The target was a MerR family DNA-binding transcriptional regulator, or possibly one domain of it.

Target sequence: MRITEAAKRLGMSPRMLRYREALGLLPPVREQGAHRRFGPEELAAVAQGVELEKRFDVSPAELAFALRVLSEPAVAAAVRDLGVRIGRIQVPRRALDFEKEKALRLLRPSGGAQQAGARDRPRPGRA

Starting binder sequence: MSLLEELEELHDEIAEFKEKDLEEFEEMLEEADSEEERKAIRKGMREVLGQQGMLLRIIAVAIYILEMQ

Co-folded model of the target and the binder:
């Protein structure tokens, strides 16, 4: 079927279907003459993706990125590095110090912390 | 260690950091002396927790896909 019918069956605009295609969220669509043809495999892939987007509250771009995490070790390593750096914030006592500390944390190489279980850092949640 | 185990460990680690950061932001808001200070804290809170939340959702969907393979 053509993109306009496929998009209608999926409950989205043709533009949104092309966007998901460009992100790699469906198998490559074969051209037949001057027209791109969508089959059952392409429709099922998009429908599964839309379900995952809703279930996990992710955008099409975020879903595509998750697929890259699975397929590209360099992407998985980058996500790990970012996740560790973001999750190591030390909370300053004043808001001005918070912005400074956030910036310093992002500039540090991994391992600037201190980590897990260290006694020398008091728990901030003493309330 | 398998990719699945790596992603599960990373998910848990980020989730723990997010929980601790949320507690710390709440304490900062209680101690704040001005509305300008509270606005700065809330802005930082949205940025940090939002970034952690986005990564957690991306990792969660990656784990789910990997388990279904």

All structures and binding outcomes described here are computational predictions, and none was measured in an experiment.

## Design 1: E27R

The substitution E27R left predicted affinity essentially unchanged. Position 27, on the binder's first helix, made no steady contact with the target as either glutamate or arginine, which probably explains why reversing its charge mattered so little. The pose shifted, letting binder Glu13 form a salt bridge with target Arg80 and binder Phe17 meet target Val84, but with no net benefit. The starting design remained the parent sequence.

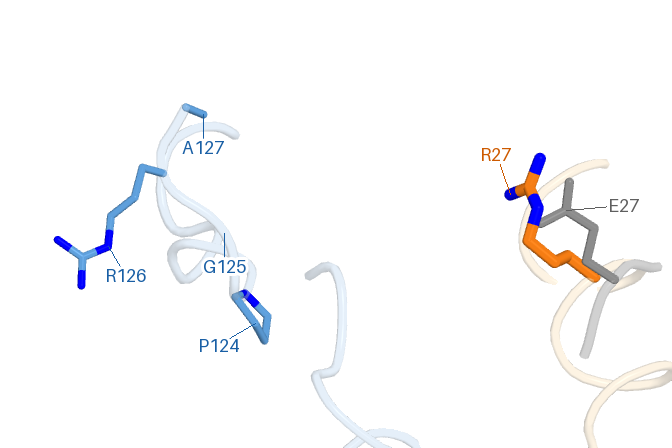
E27R is shown with target Pro124, Gly125, Arg126 and Ala127, with the old side chain in gray, the new one in orange and target residues in blue. Throughout, dashed lines are the polar contacts of just the one model drawn; the text counts only contacts that most of the models share.

## Design 2: F17E

With F17E, computed binding went down. Binder Phe17, on the first helix, had rested against target Gly87, and the glutamate variant could not be placed on the target reliably. Glycine leaves its backbone exposed, and a carboxylate may be a poor neighbor there because it cannot donate a hydrogen bond to a carbonyl. The substitution was dropped.

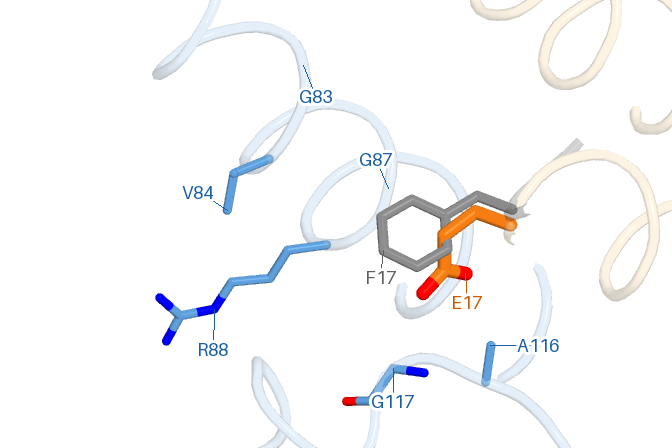
F17E is shown with target Gly83, Val84, Gly87, Arg88, Ala116 and Gly117.

## Design 3: Q52I and A60V

Together, Q52I and A60V were predicted to diminish binding sharply. Both lay on the binder's second helix, where Gln52 had contacted target Ile86 and Ala60 had sat against target Phe56. No dependable pose emerged for the variant. Isoleucine and valine branch close to the backbone, which can crowd a tight interface and suits a helix less well, but either change could have been responsible. Neither was kept.

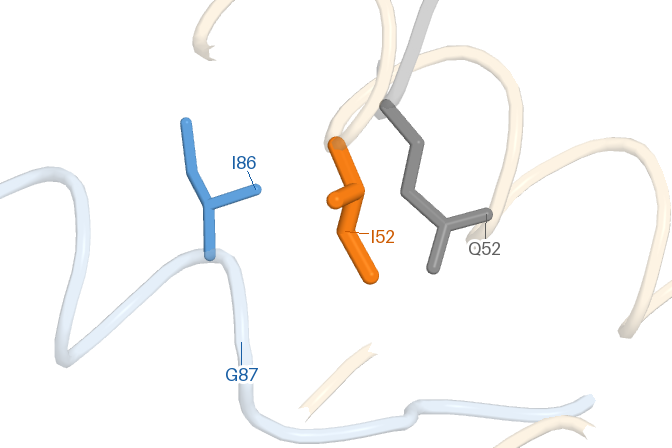
Q52I is shown beside target Ile86 and Gly87.

## Design 4: F17N

F17N improved the modelled interface. The binder's phenylalanine had lain on target Gly87, whereas the asparagine, in a shifted pose, only grazed target Gly83, Val84 and Arg88. Such light contacts do not explain the gain. Given the result with glutamate, a small, neutral amide may suit this spot better than either a bulky ring or a negative charge. This design became the parent sequence.

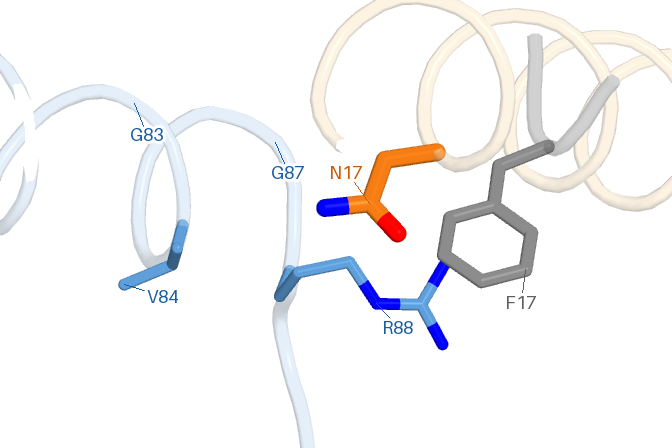
F17N is shown with target Gly83, Val84, Gly87 and Arg88.

## Design 5: E6D, D21W and E31I

Predicted affinity decreased when E6D, D21W and E31I were combined on the first helix. Binder Asp6 formed a salt bridge with target Arg80, which the glutamate had only brushed. Binder Trp21 spread over the target's loop residues Ile89, Val91 and Pro92, where the aspartate had lightly touched Ile86 and Gly87. Position 31 stayed out of steady contact.

These looked like gains, but the pose moved, and among other rearrangements binder Leu10 left target Arg80 and binder Val61 left target Leu52. New local contacts evidently did not guarantee a better interface overall. All three substitutions were discarded.

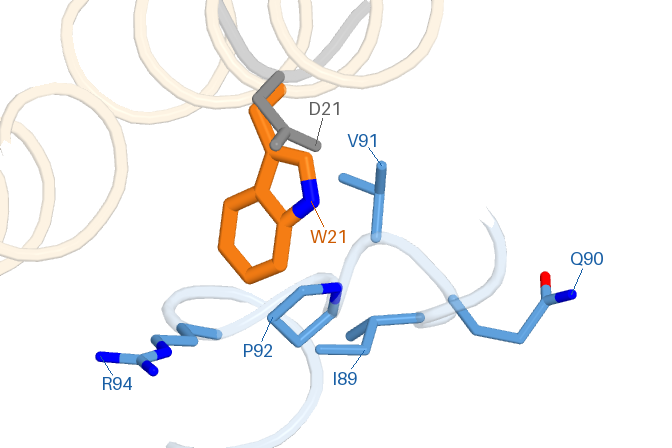
D21W is shown with target Ile89, Gln90, Val91, Pro92 and Arg94, with the old binder laid onto the new pose.

## Design 6: G44H

The design carrying G44H was expected to be a stronger binder. Gly44, on the binder's second helix, had made no steady target contact, but the histidine reached target Pro92 as the pose adjusted. Aromatic rings pack well against proline, and replacing a flexible glycine may also have steadied the helix. His44 was carried forward.

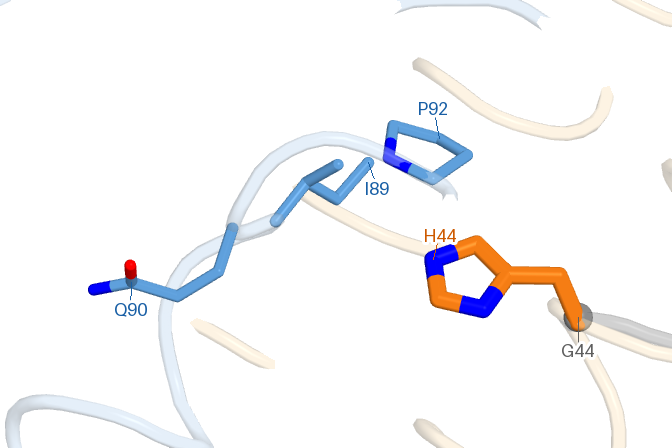
G44H is shown with target Ile89, Gln90 and Pro92, with the old binder laid onto the new pose.

## Design 7: E24T and L55F

Computed binding went up with E24T and L55F. On the binder's first helix, Glu24 had lacked a steady partner, while Thr24 packed against target Ile89 and hydrogen-bonded to its backbone. On the second helix, Leu55 had contacted target Leu82, and the larger Phe55 extended across Val79, Leu82, Gly83 and Ile86. A flat ring plausibly suited this hydrophobic helix face, where the glycine left room.

In the shifted pose, binder Glu13 met target Val84 and binder Asp21 hydrogen-bonded to the backbone of target Arg88, although binder Asn17 lost its packing on target Gly87. The contributions could not be separated, and both substitutions entered the parent sequence.

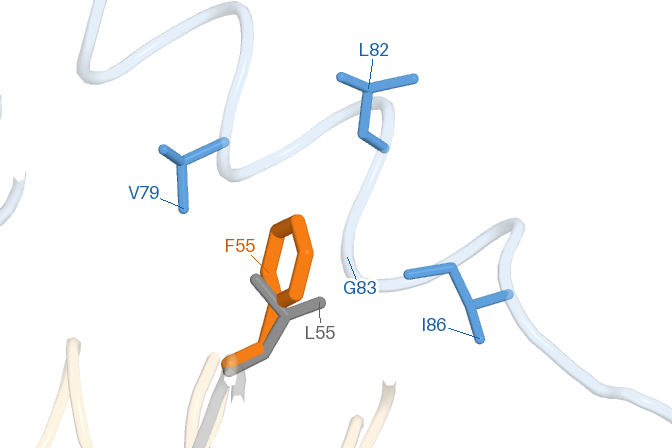
L55F is shown against target Val79, Leu82, Gly83 and Ile86.

## Design 8: L10F, I14H and R57Y

The modelled interface deteriorated severely with L10F, I14H and R57Y. On the first helix, binder Leu10 had packed against target Val79 and Arg80, and binder Ile14 against target Gly83. On the second, binder Arg57 had lain along target Asp57 and hydrogen-bonded to its backbone. Rigid rings may have fitted these established contacts poorly, but the variant had no reliable pose to reveal which mattered most. The parent sequence was retained.

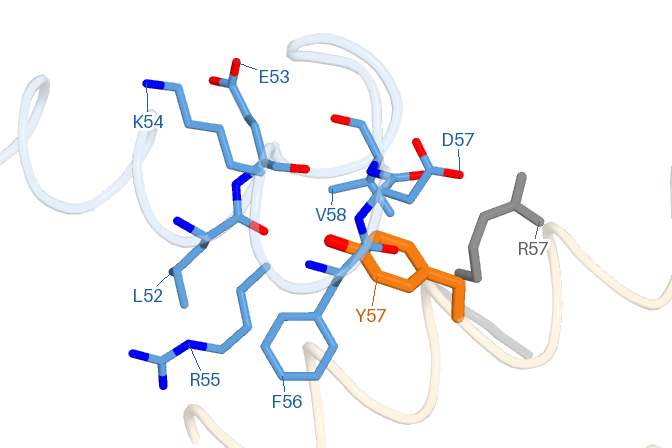
R57Y is shown with target Leu52 through Val58, with the variant laid onto the earlier design's pose.

## Design 9: D21N, F55M and A62P

Combining D21N, F55M and A62P made little difference to predicted affinity. Binder Asn21 kept the aspartate's hydrogen bond to the backbone of target Ile89, lost the one to Arg88 and gained contact with Val91. Binder Met55 covered only target Leu82 and Ile86, less than the phenylalanine had. Binder Pro62, in the second helix, added target Val69 to the Leu70 contact that alanine had made.

The pose also shifted, moving binder Leu10 from target Val79 and Arg80 to Gly83 and Val84. Gains and losses may have cancelled, and the design was not adopted.

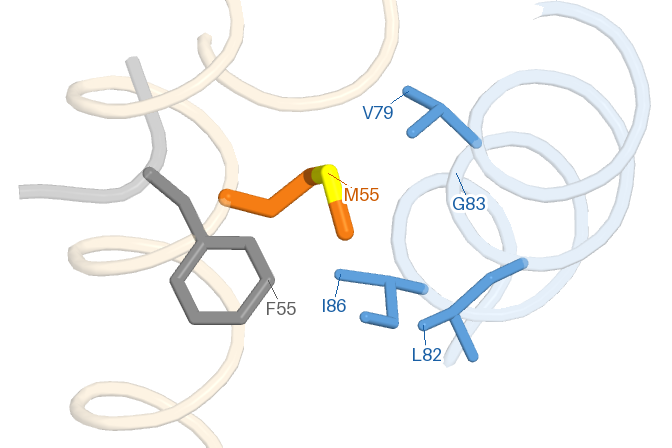
F55M is shown against target Val79, Leu82, Gly83 and Ile86.

## Design 10: E6S and M54K

Computed binding fell steeply with E6S and M54K. In the parent sequence, binder Glu6 had formed a salt bridge with target Arg80, and binder Met54, on the second helix, had packed against target Glu62. Serine could not supply that salt bridge. Lysine might in principle have paired with the glutamate, but burying its charge could have been costly. With no trustworthy pose, the cause stayed uncertain, and both substitutions were dropped.

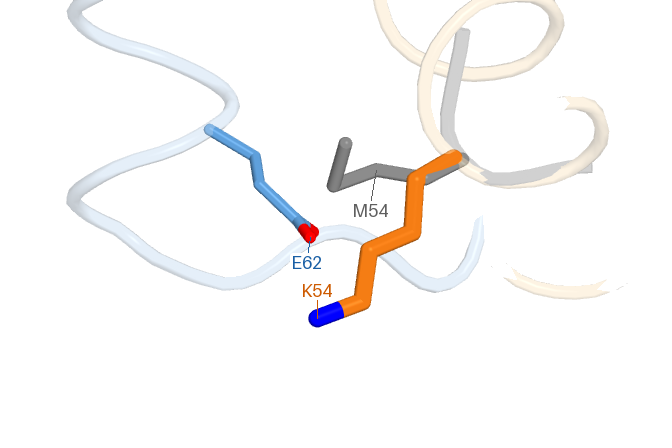
M54K is shown near target Glu62, with the variant laid onto the earlier design's pose.

## Design 11: E13M

On its own, E13M was predicted to diminish binding. Binder Glu13, on the first helix, had packed against target Val84 and formed a salt bridge with Arg88. Methionine preserved only the packing. The pose shifted, and binder Asp21 lost its hydrogen bonds to the backbone of target Arg88 and Ile89. In this background, the salt bridge may have helped hold those neighboring contacts in place. The parent sequence stayed as it was.

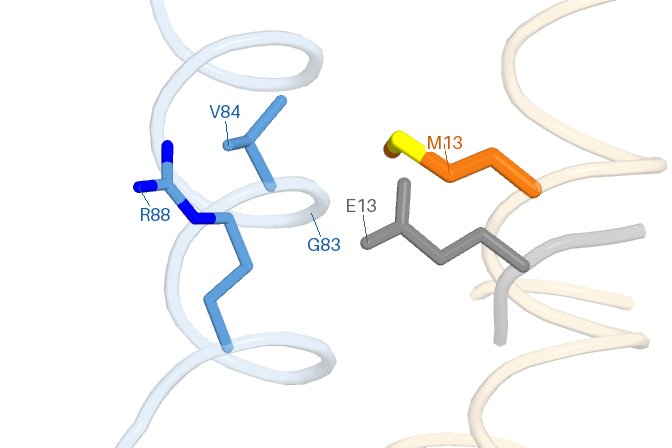
E13M is shown with target Gly83, Val84 and Arg88.

## Design 12: E13M, D21N and Q51L

When E13M was joined by D21N and Q51L, predicted affinity increased. Binder Met13 again gave up the salt bridge to target Arg88, but now touched Gly87 as well as Val84. Binder Asn21 lost the aspartate's bond to the Arg88 backbone, held the one to Ile89 and reached Val91. On the second helix, Leu51 replaced glutamine against target Ile86, offering it a more hydrophobic partner.

In the new pose, binder Leu10 gained target Gly83 and Val84, while binder Thr24 and Phe25 stopped packing on target Ile89. Since E13M alone had lowered computed binding, its companions presumably compensated for it or changed how it fitted. All three were carried forward.

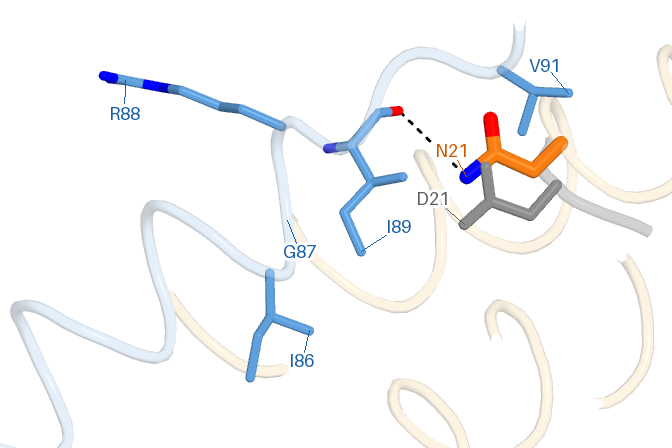
D21N is shown with target Ile86, Gly87, Arg88, Ile89 and Val91.

## Design 13: E6S, N17Q and E27D

E6S, N17Q and E27D gave what was expected to be a weaker binder. By now, binder Asn17 was hydrogen-bonding to the backbone of target Gly87 and Ile89. The longer glutamine packed against Gly87, Ile89 and Gln90 without making those bonds. Binder Ser6 lost the salt bridge to target Arg80, and the shorter Asp27 lost the one that Glu27 had come to make with target Arg93.

Each substitution thus removed a polar interaction, and a new hydrogen bond from binder Asn21 to the backbone of target Val91 apparently did not make up for them. None was kept.

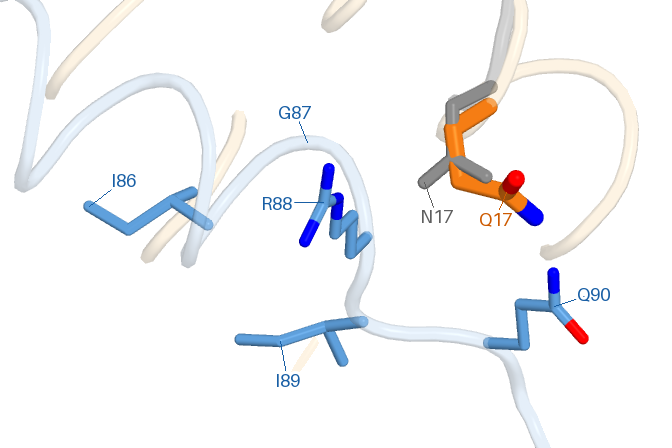
N17Q is shown with target Ile86, Gly87, Arg88, Ile89 and Gln90.

## Design 14: R57E

R57E caused a large drop in predicted affinity. The binder's arginine had packed along Asp57, in a target loop, and hydrogen-bonded to its backbone. The glutamate variant had no credible pose. It probably lost that bond while bringing a negative charge toward an acidic part of the target. Together with the earlier design containing R57Y, this suggested a need for a long, positively charged hydrogen-bond donor. Arg57 was retained.

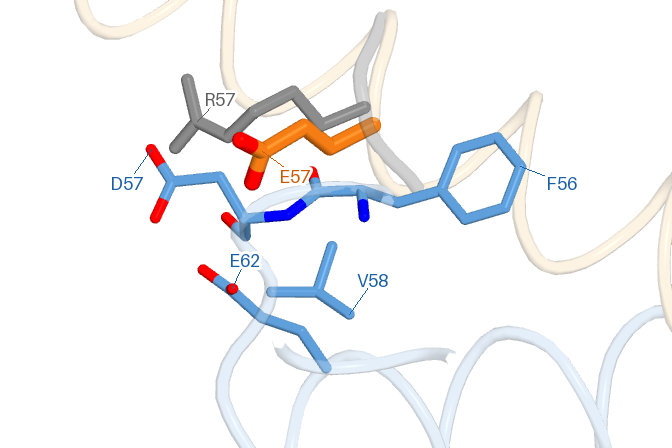
R57E is shown with target Phe56, Asp57, Val58 and Glu62, with the variant laid onto the earlier design's pose.

## Design 15: M28N and A62P

The pair M28N and A62P was predicted to boost binding. Late in the first helix, binder Met28 had packed against target Val91. Asn28 instead hydrogen-bonded to the backbone of Pro92 and Arg94 and lay against Arg93 and Arg94. Nearby, binder Glu31 gained a salt bridge with target Arg93, and binder Glu37 met target Arg94.

Binder Pro62 again reached target Val69 as well as Leu70, although binder Val61 and Ile65 lost contact with target Leu52. Proline usually strains a helix, and it was never tested alone, so its contribution remained unclear. Both substitutions joined the parent sequence.

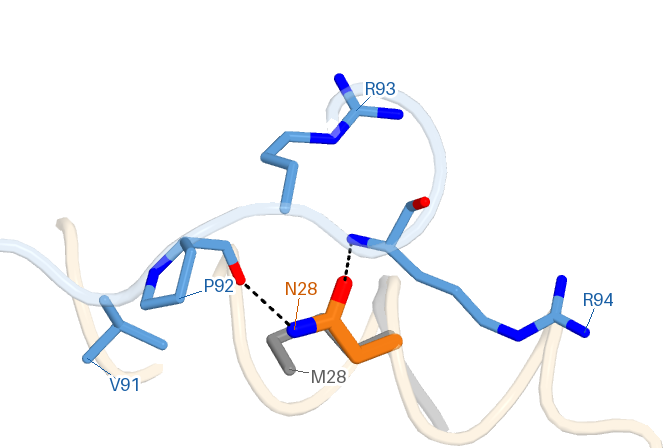
M28N is shown with target Val91, Pro92, Arg93 and Arg94.

## Design 16: N21D

Restoring aspartate with N21D left computed binding about the same. Binder Asp21 kept the contact with target Val91 but lost the asparagine's hydrogen bond to the Ile89 backbone. Other contacts were exchanged, with binder Leu10 moving from target Val79 to Arg80 and binder Ile14 from target Gly87 to Ile86. That hydrogen bond therefore seemed dispensable in this background. The parent sequence kept Asn21.

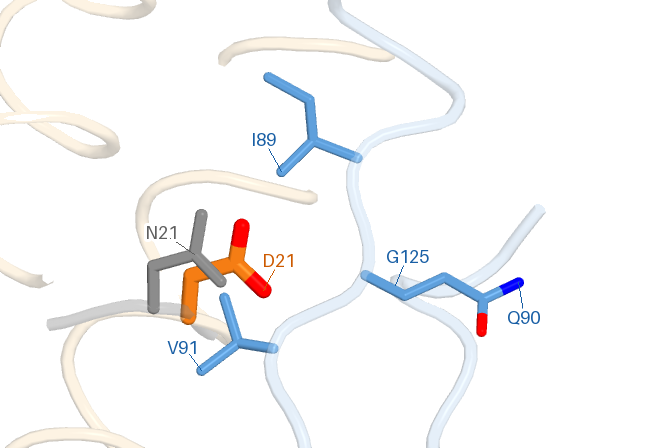
N21D is shown with target Ile89, Gln90, Val91 and Gly125.

## The final design

Design 15 was the best overall, with a confidently modelled interface and far better predicted binding than the starting design. It carried E13M, F17N, D21N, E24T, M28N, G44H, Q51L, L55F and A62P.

Final binder sequence: MSLLEELEELHDMIAENKEKNLETFEENLEEADSEEERKAIRKHMREVLGLQGMFLRIIAVPIYILEMQ

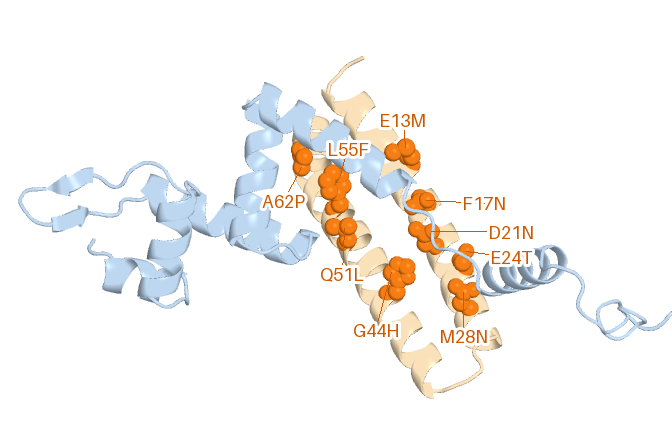
The whole final complex is shown with the target in pale blue, the binder in pale orange and side chains that differ from the start as orange spheres.

## What the predictions favor for this target

The predictions favored hydrophobic side chains against the target helix running from Val79 to Gly87, supplied by binder Leu10, Met13, Ile14, Leu51 and Phe55. Further along the binder's second helix, Ile58, Ala60, Val61, Pro62, Tyr64, Ile65 and Leu66 covered the nonpolar surface around target Phe56, Phe65, Ala66 and Leu70, though many of these were never varied. Beside them, binder Arg57 at target Asp57 had the clearest support as a residue to preserve.

From target Gly87 to Arg94, the models favored short, neutral amides that could bond to exposed backbone, notably binder Asn17 and Asn28, while position 21 accepted asparagine or aspartate. Acidic residues at binder positions 27, 31, 33 and 37 complemented target Arg93 and Arg94. Histidine was preferred to glycine at binder position 44, although its contact with target Pro92 did not persist.

The predictions argued against glutamate at binder position 17 or 57, and against removing Glu13 without accompanying changes. More tentatively, because they were tested only in combinations, they disfavored rings at binder positions 10, 14 and 21, β-branched residues at 52 and 60, lysine at 54, and length changes that broke the polar contacts of Glu6, Asn17 and Glu27.